The target was subtilisin inhibitor 1 from the grasses (Poaceae).

Target sequence: MVMIDDDLKTSWPEVVGMDLFWAAAKIHSDRPDVLVEVHKVGDNSDPGYDPKRVRMFVDKDGIVAQTPVIG

Starting minibinder sequence: SNEELLSALQLRLVFAVMEGAPQEERLRAAEELIEAAVKASPRGQKSYLILVEYMREKMKDKDPELFEVLSKGIEDLKRAIEAAQ

Predicted complex (target, then binder):
């Protein structure tokens, strides 16, 4: 039995509203192979797609403001 | 890879702080993360600067030694980011 698709989480809606450290810990726990890239809301980030990157946008208080996703 | 190293170091620091690990362990985790972050890509450096600034602010009234290590790390990261521009 192959369970590859069940192991590939790509979206973390459950961390919206969490502080960035707790959110990063959850994302790293689910996917230890990705880089959590922290951005401030409103910052433009590099275009492109990276299957090993999760961009996390935080407000000025360090609270996750939108769903982090692979890309 | 360097990204996997940074991810593991970030997790170690976050859990060391959250679970109240011994002070030496918390300081070492921060120093190792900062050392690796300074060598990251420009995008990684900027990302870790945001993370480290936030953690320093949370430590302001709680952990003065960690606050100081993070403060020096912020200066190192800012210098690295400026050098890459």
């Amino acid at each position: 039995m192959v369970m590859i698709d069940d192991d590939l989480k790509t979206s973390w809606p459950e961390v919206v509203g969490m502080d960035l450290f707790w959110a990063a810990a959850k994302i790293h726990s689910d996917r230890p192979d990705v880089l959590v890239e922290v951005h401030k809301v409103g910052d433009n980030s590099d275009p492109g797609y990276d299957p090993k990157r999760v961009r996390m946008f935080v407000d000025k208080d360090g609270i996750v403001a939108q769903t982090p996703v692979i890309g | 890879s360097n990204e996997e190293l940074l991810s593991a170091l970030q997790l170690r620091l976050v859990f060391a702080v959250m679970e109240g690990a011994p002070q030496e362990e918390r300081l070492r985790a921060a120093e190792e993360l900062i050392e690796a972050a300074v060598k990251a890509s420009p995008r990684g450096q900027k990302s870790y600067l945001i993370l480290v600034e936030y953690m320093r602010e949370k430590m302001k009234d709680k952990d003065p030694e960690l606050f100081e290590v993070l403060s020096k790390g912020i200066e190192d990261l800012k210098r690295a980011i400026e050098a890459a521009q």

Every structure and outcome described here was computed, and none was measured at the bench.

The first candidate, E3F+F15I, was predicted to bind about as well as the starting design, which remained the parent sequence. In the binder's first helix, Phe3 kept Glu3's contact with target Leu35 and added Val34, while position 15 had no steady partner either way. Binder Gln10 lost its hydrogen bond to target His28, perhaps offsetting the extra packing.

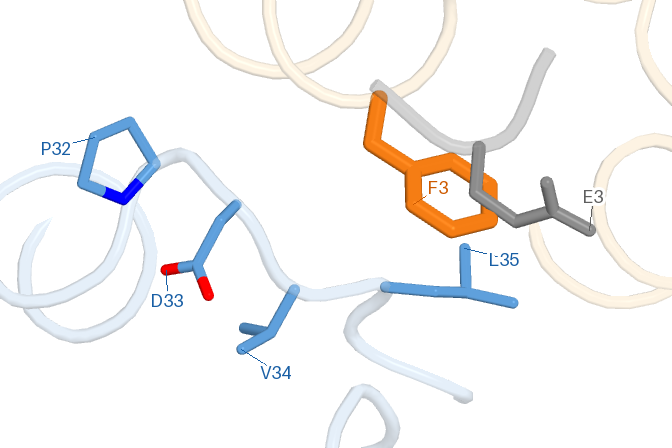
E3F beside target Val34 and Leu35, with the old side chain gray, the new one orange and target residues blue. Here and below, any dashes link polar atoms that lie close in one sampled model; the discussion ignores those that don't recur across predictions.

R43E, in the third helix, left predicted binding essentially unchanged and was not kept. Binder Arg43 had formed a salt bridge with target Glu37 but sat near the positive Arg53. The glutamate lost both interactions and approached target Asp46, so the electrostatic gains and losses may have cancelled.

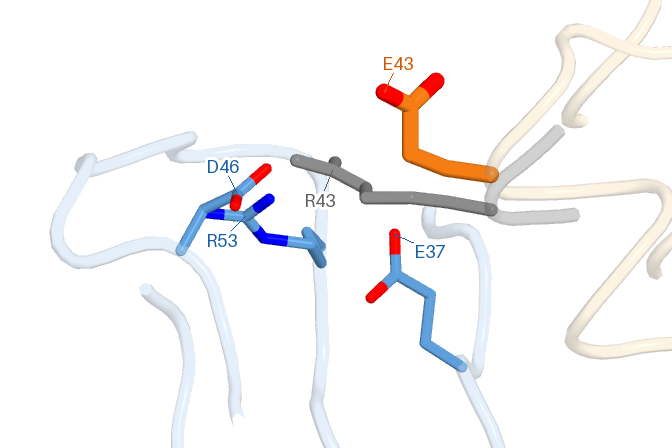
R43E with target Glu37, Asp46 and Arg53.

S47K, one turn along, was predicted to bind far more weakly. Binder Ser47 had rested against target Glu37 and hydrogen-bonded to the Val38 backbone. With lysine, the binder could not be placed reliably, possibly because such a close approach left no room for a long side chain.

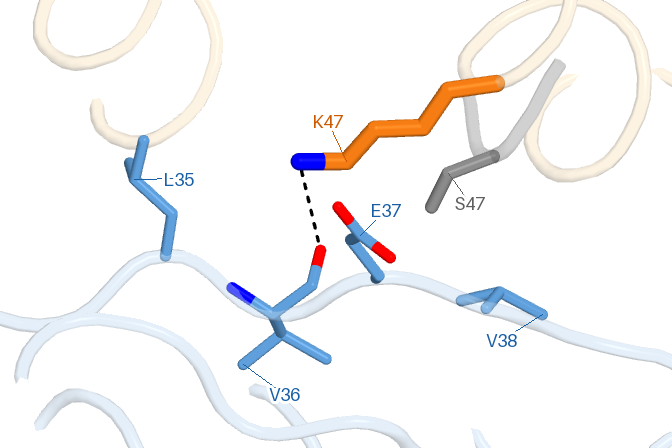
S47K beside the target strand from Leu35 to Val38.

S7H+G44E was predicted to bind more tightly and became the parent sequence. Binder His7 preserved the serine's hydrogen bond and packing with target His28, although Gln10 lost its bond to that residue. In the third helix, Glu44 reached target Leu35, where glycine had offered no steady contact. That added surface may have helped, but neither mutation was tested alone.

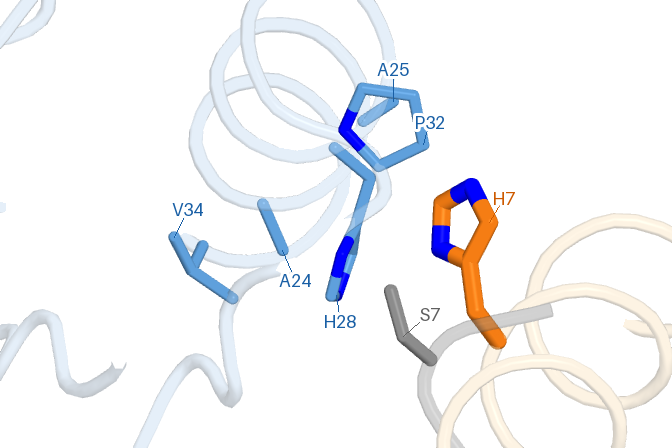
S7H with target His28, Pro32 and Val34.

Predicted binding fell sharply with H7N+S47R. Binder position 7 left target His28 for Leu35 and the Val36 backbone, while Arg47 traded the serine's backbone hydrogen bond for a salt bridge to target Glu37. The whole binder shifted, and its Arg43 lost Glu37. Crowding at position 47 was a plausible cause, though the asparagine could have contributed.

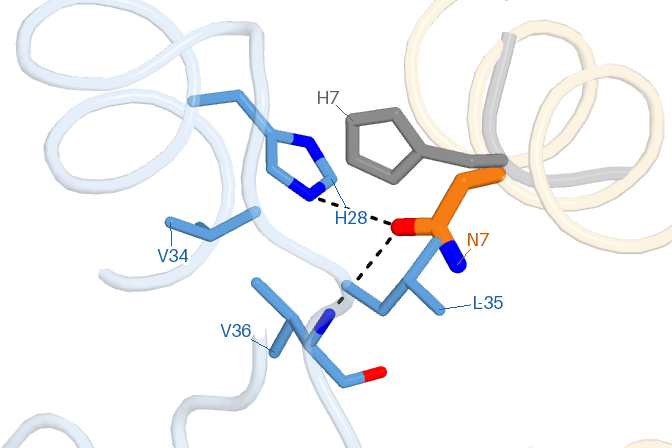
H7N near target His28, Leu35 and Val36, with the old binder laid onto the new pose.

With S47M, the candidate was predicted to bind much more weakly, and no dependable arrangement of the complex emerged. Methionine, though uncharged, was long and lacked the hydroxyl that bonded to target Val38. This suggested that size or hydrogen bonding mattered more here than charge.

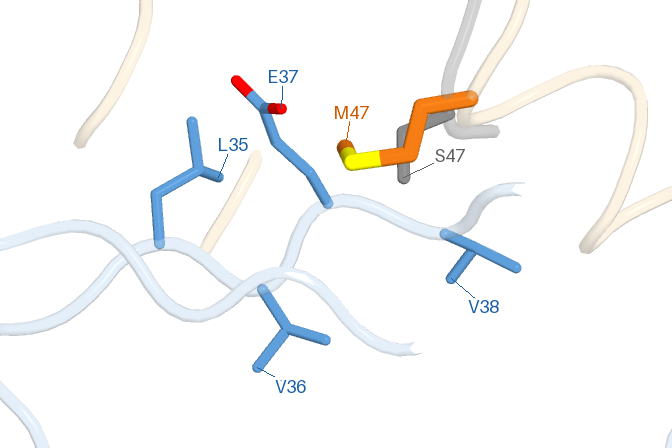
S47M facing target Glu37 and Val38.

L11M, in the first helix, tightened predicted binding and was carried forward. Leucine had touched target Ala25, whereas methionine lay against Ala24 and His28, its flexible chain perhaps fitting that helix better. Its neighbours adjusted too: binder His7 moved to target Leu35 and hydrogen-bonded to the Val34 backbone, and binder Phe15 switched from target Trp22 to Ala25.

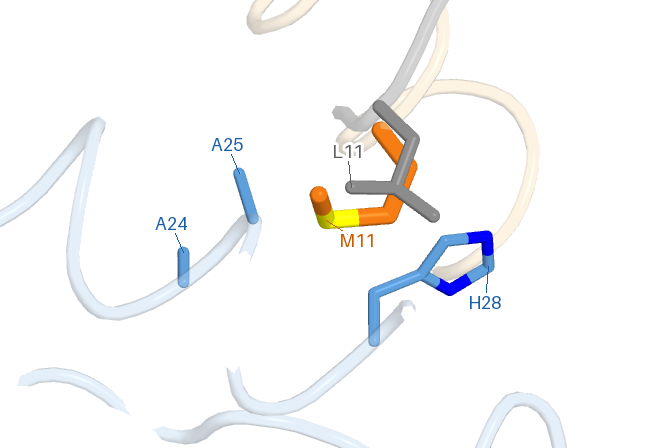
L11M against target Ala24, Ala25 and His28, with the old binder superposed on the new pose.

The E3R candidate was predicted to bind more weakly. The arginine abandoned target Leu35 for a salt bridge with Asp50 and a hydrogen bond to the Lys52 backbone. Meanwhile, binder Ser47 and Leu51 lost their packing against target Val38 and Leu20, respectively. The peripheral polar contacts seemed to come at the expense of the centre.

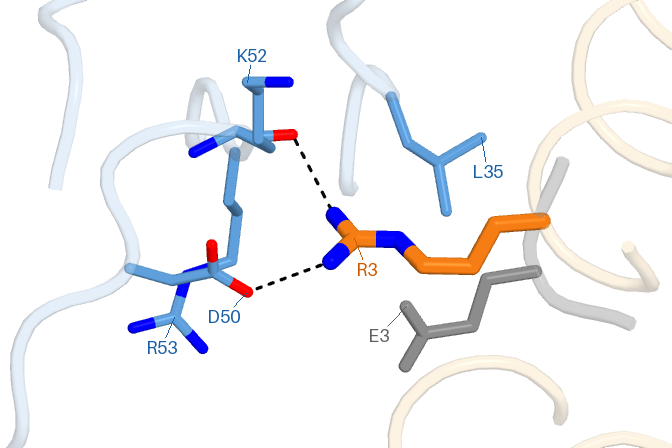
E3R with target Leu35, Asp50 and Lys52.

V14I was predicted to bind more tightly and joined the parent sequence. Both side chains met target Phe21 from the first helix, but isoleucine offered a little more nonpolar surface. Binder Leu51 also gained contact with that ring, and Gln10 hydrogen-bonded to the target's Val36 backbone, suggesting that both helices had settled more snugly.

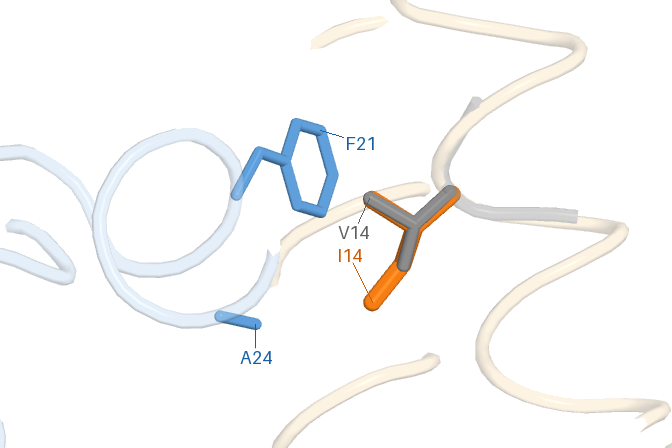
V14I beside target Phe21 and Ala24.

E3R+Y54S brought a large loss of predicted affinity. Binder Tyr54, in the third helix, had spanned target Leu20, Phe21, Asp61 and Gly62, while serine reached only Phe21. New salt bridges from binder Arg3 and Lys58 to target Asp50 and Asp19 did not compensate. Losing the ring probably mattered most, although that mutation was not isolated.

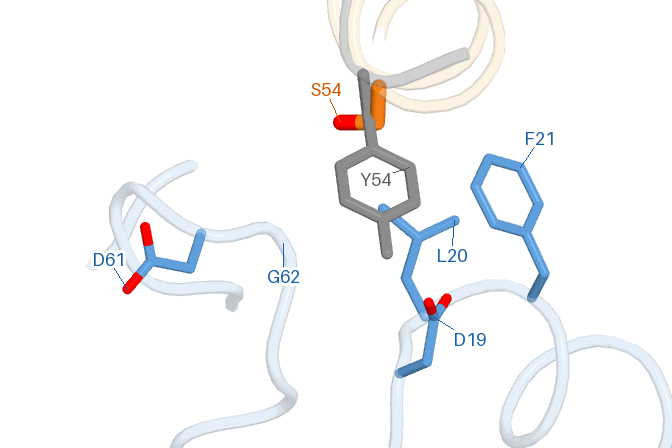
Y54S with target Leu20, Phe21, Asp61 and Gly62.

Modelled binding weakened with I50D. This third-helix isoleucine had covered target Val38, His39 and Lys40. Aspartate formed a salt bridge with Lys40 but gave up the other packing and sat near target Asp43, so lost hydrophobic contact and repulsion likely outweighed the ion pair.

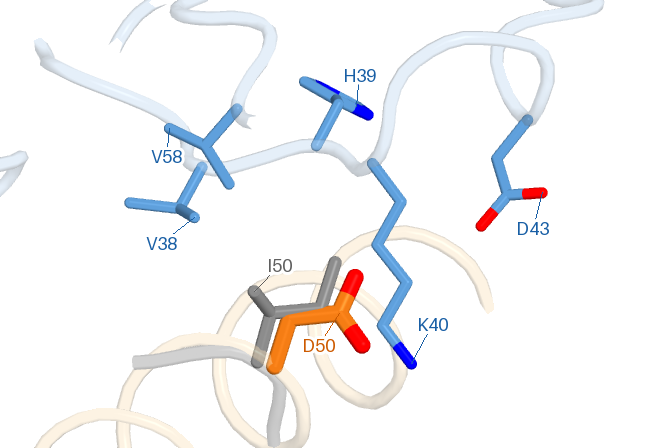
I50D among target Val38, His39, Lys40 and Asp43.

E3R+A36V made no appreciable difference to predicted binding, and the parent sequence stood. Binder Glu3 had only grazed target Leu35, whereas arginine leaned on it and paired with Asp50. Position 36, in the binder's second helix, had no steady target contact before or after. Unlike with E3R alone, the central packing survived, which may explain the milder result.

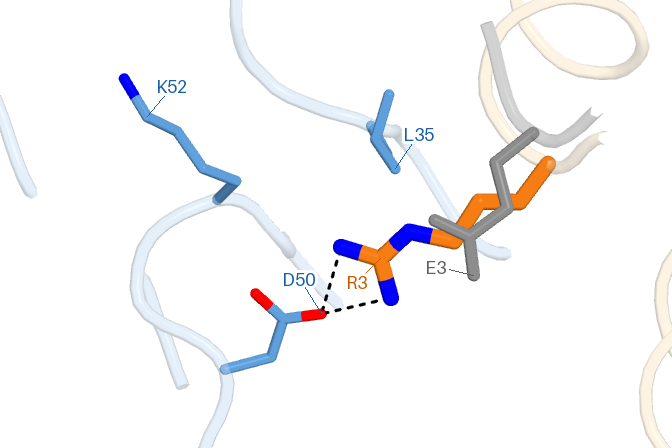
E3R near target Leu35, Asp50 and Lys52.

H7S+R43E was predicted to bind more weakly. Serine retained the histidine's contacts with target Val34 and Leu35, but glutamate lost the arginine's packing against target Glu37 and its salt bridge, by then with Asp46. Binder Met11, Ile14 and Tyr54 also lost some packing. Since R43E had been neutral in the starting design, the cost could have reflected the serine, the changed parent sequence or both.

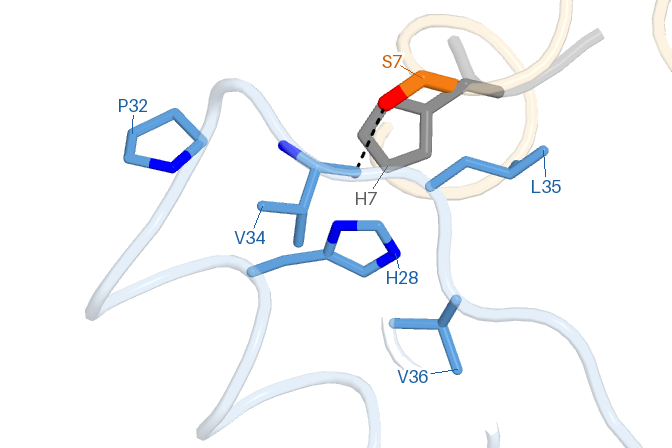
H7S with target His28, Val34 and Leu35.

For F15V, predicted binding was far weaker. Binder Phe15 now lay across target Ala25 and His28, and valine, presumably too short, made no steady contact. A position that had been idle at the start had apparently become important as the interface changed.

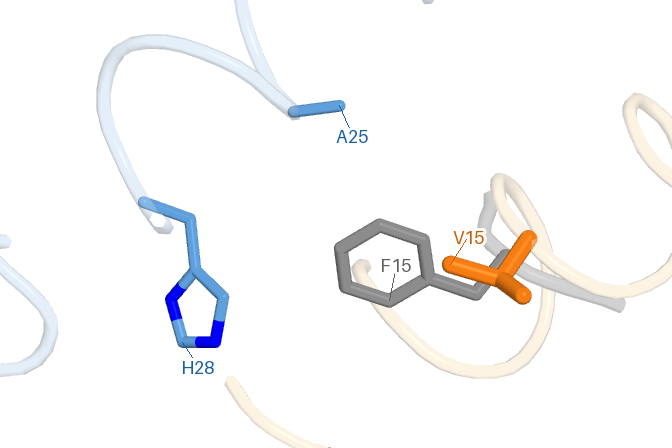
F15V opposite target Ala25 and His28.

H7F was predicted to bind much more weakly. Phenylalanine touched target His28, Val34, Leu35 and Val36, but could not make the histidine's hydrogen bond to the Val34 backbone. Binder Gln10 lost its backbone bond too, and Leu51 came away from target Phe21. Broader packing seemed a poor substitute for those polar contacts.

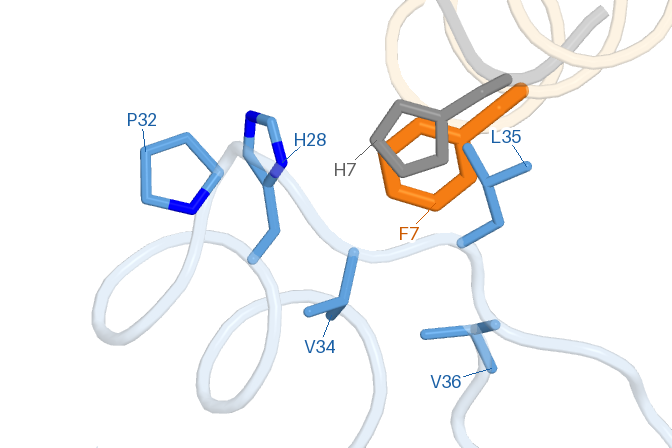
H7F against target His28, Val34, Leu35 and Val36.

F15Q lowered predicted affinity steeply. Glutamine failed to keep the ring's contacts with target Ala25 and His28, and a restored hydrogen bond from binder Gln10 to that histidine did not rescue it. Together with the valine result, this pointed to a need for a broad nonpolar side chain.

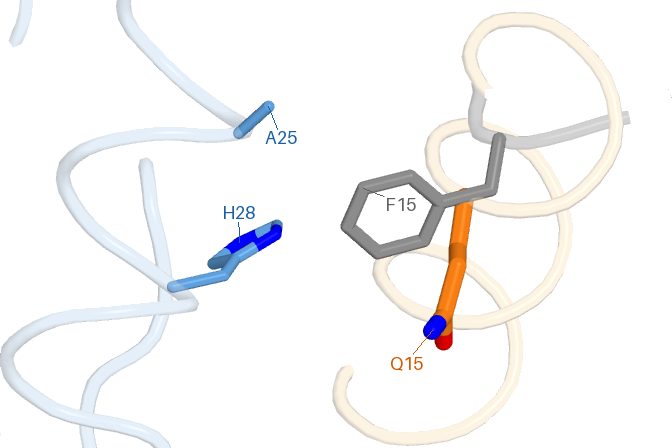
F15Q beside target Ala25 and His28.

The H7L+M11F candidate was predicted to bind more weakly. Binder Leu7 touched target Asp33 and Leu35 but lacked the hydrogen bond to Val34, while binder Phe11 kept the methionine's partners, target Ala24 and His28, and added Val36. The missing bond was a plausible cause, though the bulkier ring could not be cleared of blame.

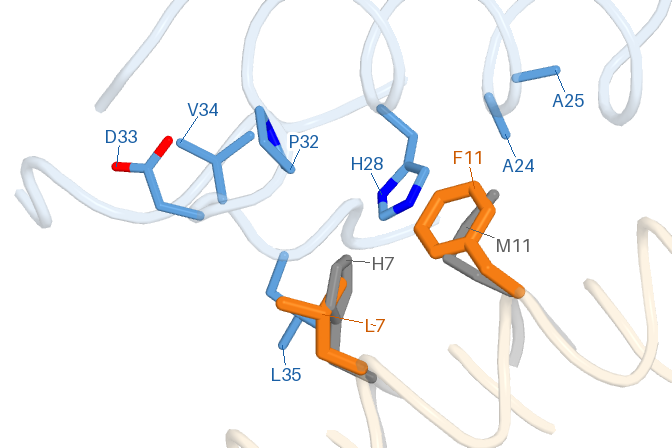
H7L+M11F with target Ala24, His28, Asp33, Val34 and Leu35.

The best design carried S7H+L11M+V14I+G44E. It had a confidently modelled interface and was predicted to bind far more tightly than the starting design.

Final sequence: SNEELLHALQMRLIFAVMEGAPQEERLRAAEELIEAAVKASPREQKSYLILVEYMREKMKDKDPELFEVLSKGIEDLKRAIEAAQ

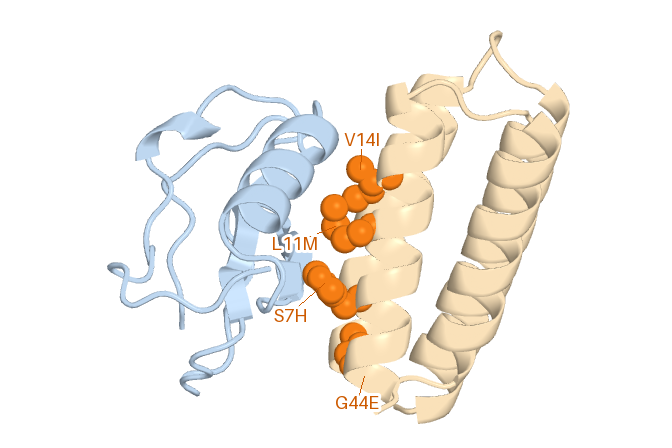
The final complex, with the target pale blue, the binder pale orange and the side chains that differ from the start as orange spheres.

Overall, the predictions favored nonpolar side chains from the binder's first and third helices gathered around the target helix. Binder Ile14, Met18, Leu51, Tyr54 and Met55 surrounded target Phe21, while a flexible Met11 and an aromatic Phe15 covered target Ala24, Ala25 and His28. Along the neighbouring target strand, they favored hydrogen bonds from binder His7, Gln10 and a small Ser47 to the backbone of Val34, Val36 and Val38, with the binder's hydrophobic Ile50 alongside.

They went against long side chains at binder position 47, purely nonpolar ones at 7, a negative charge at 50 and, in the improved interface, loss of the rings at 15 or 54. New salt bridges at the rim brought no predicted gain, and candidates that acquired them while losing central packing were expected to bind more weakly.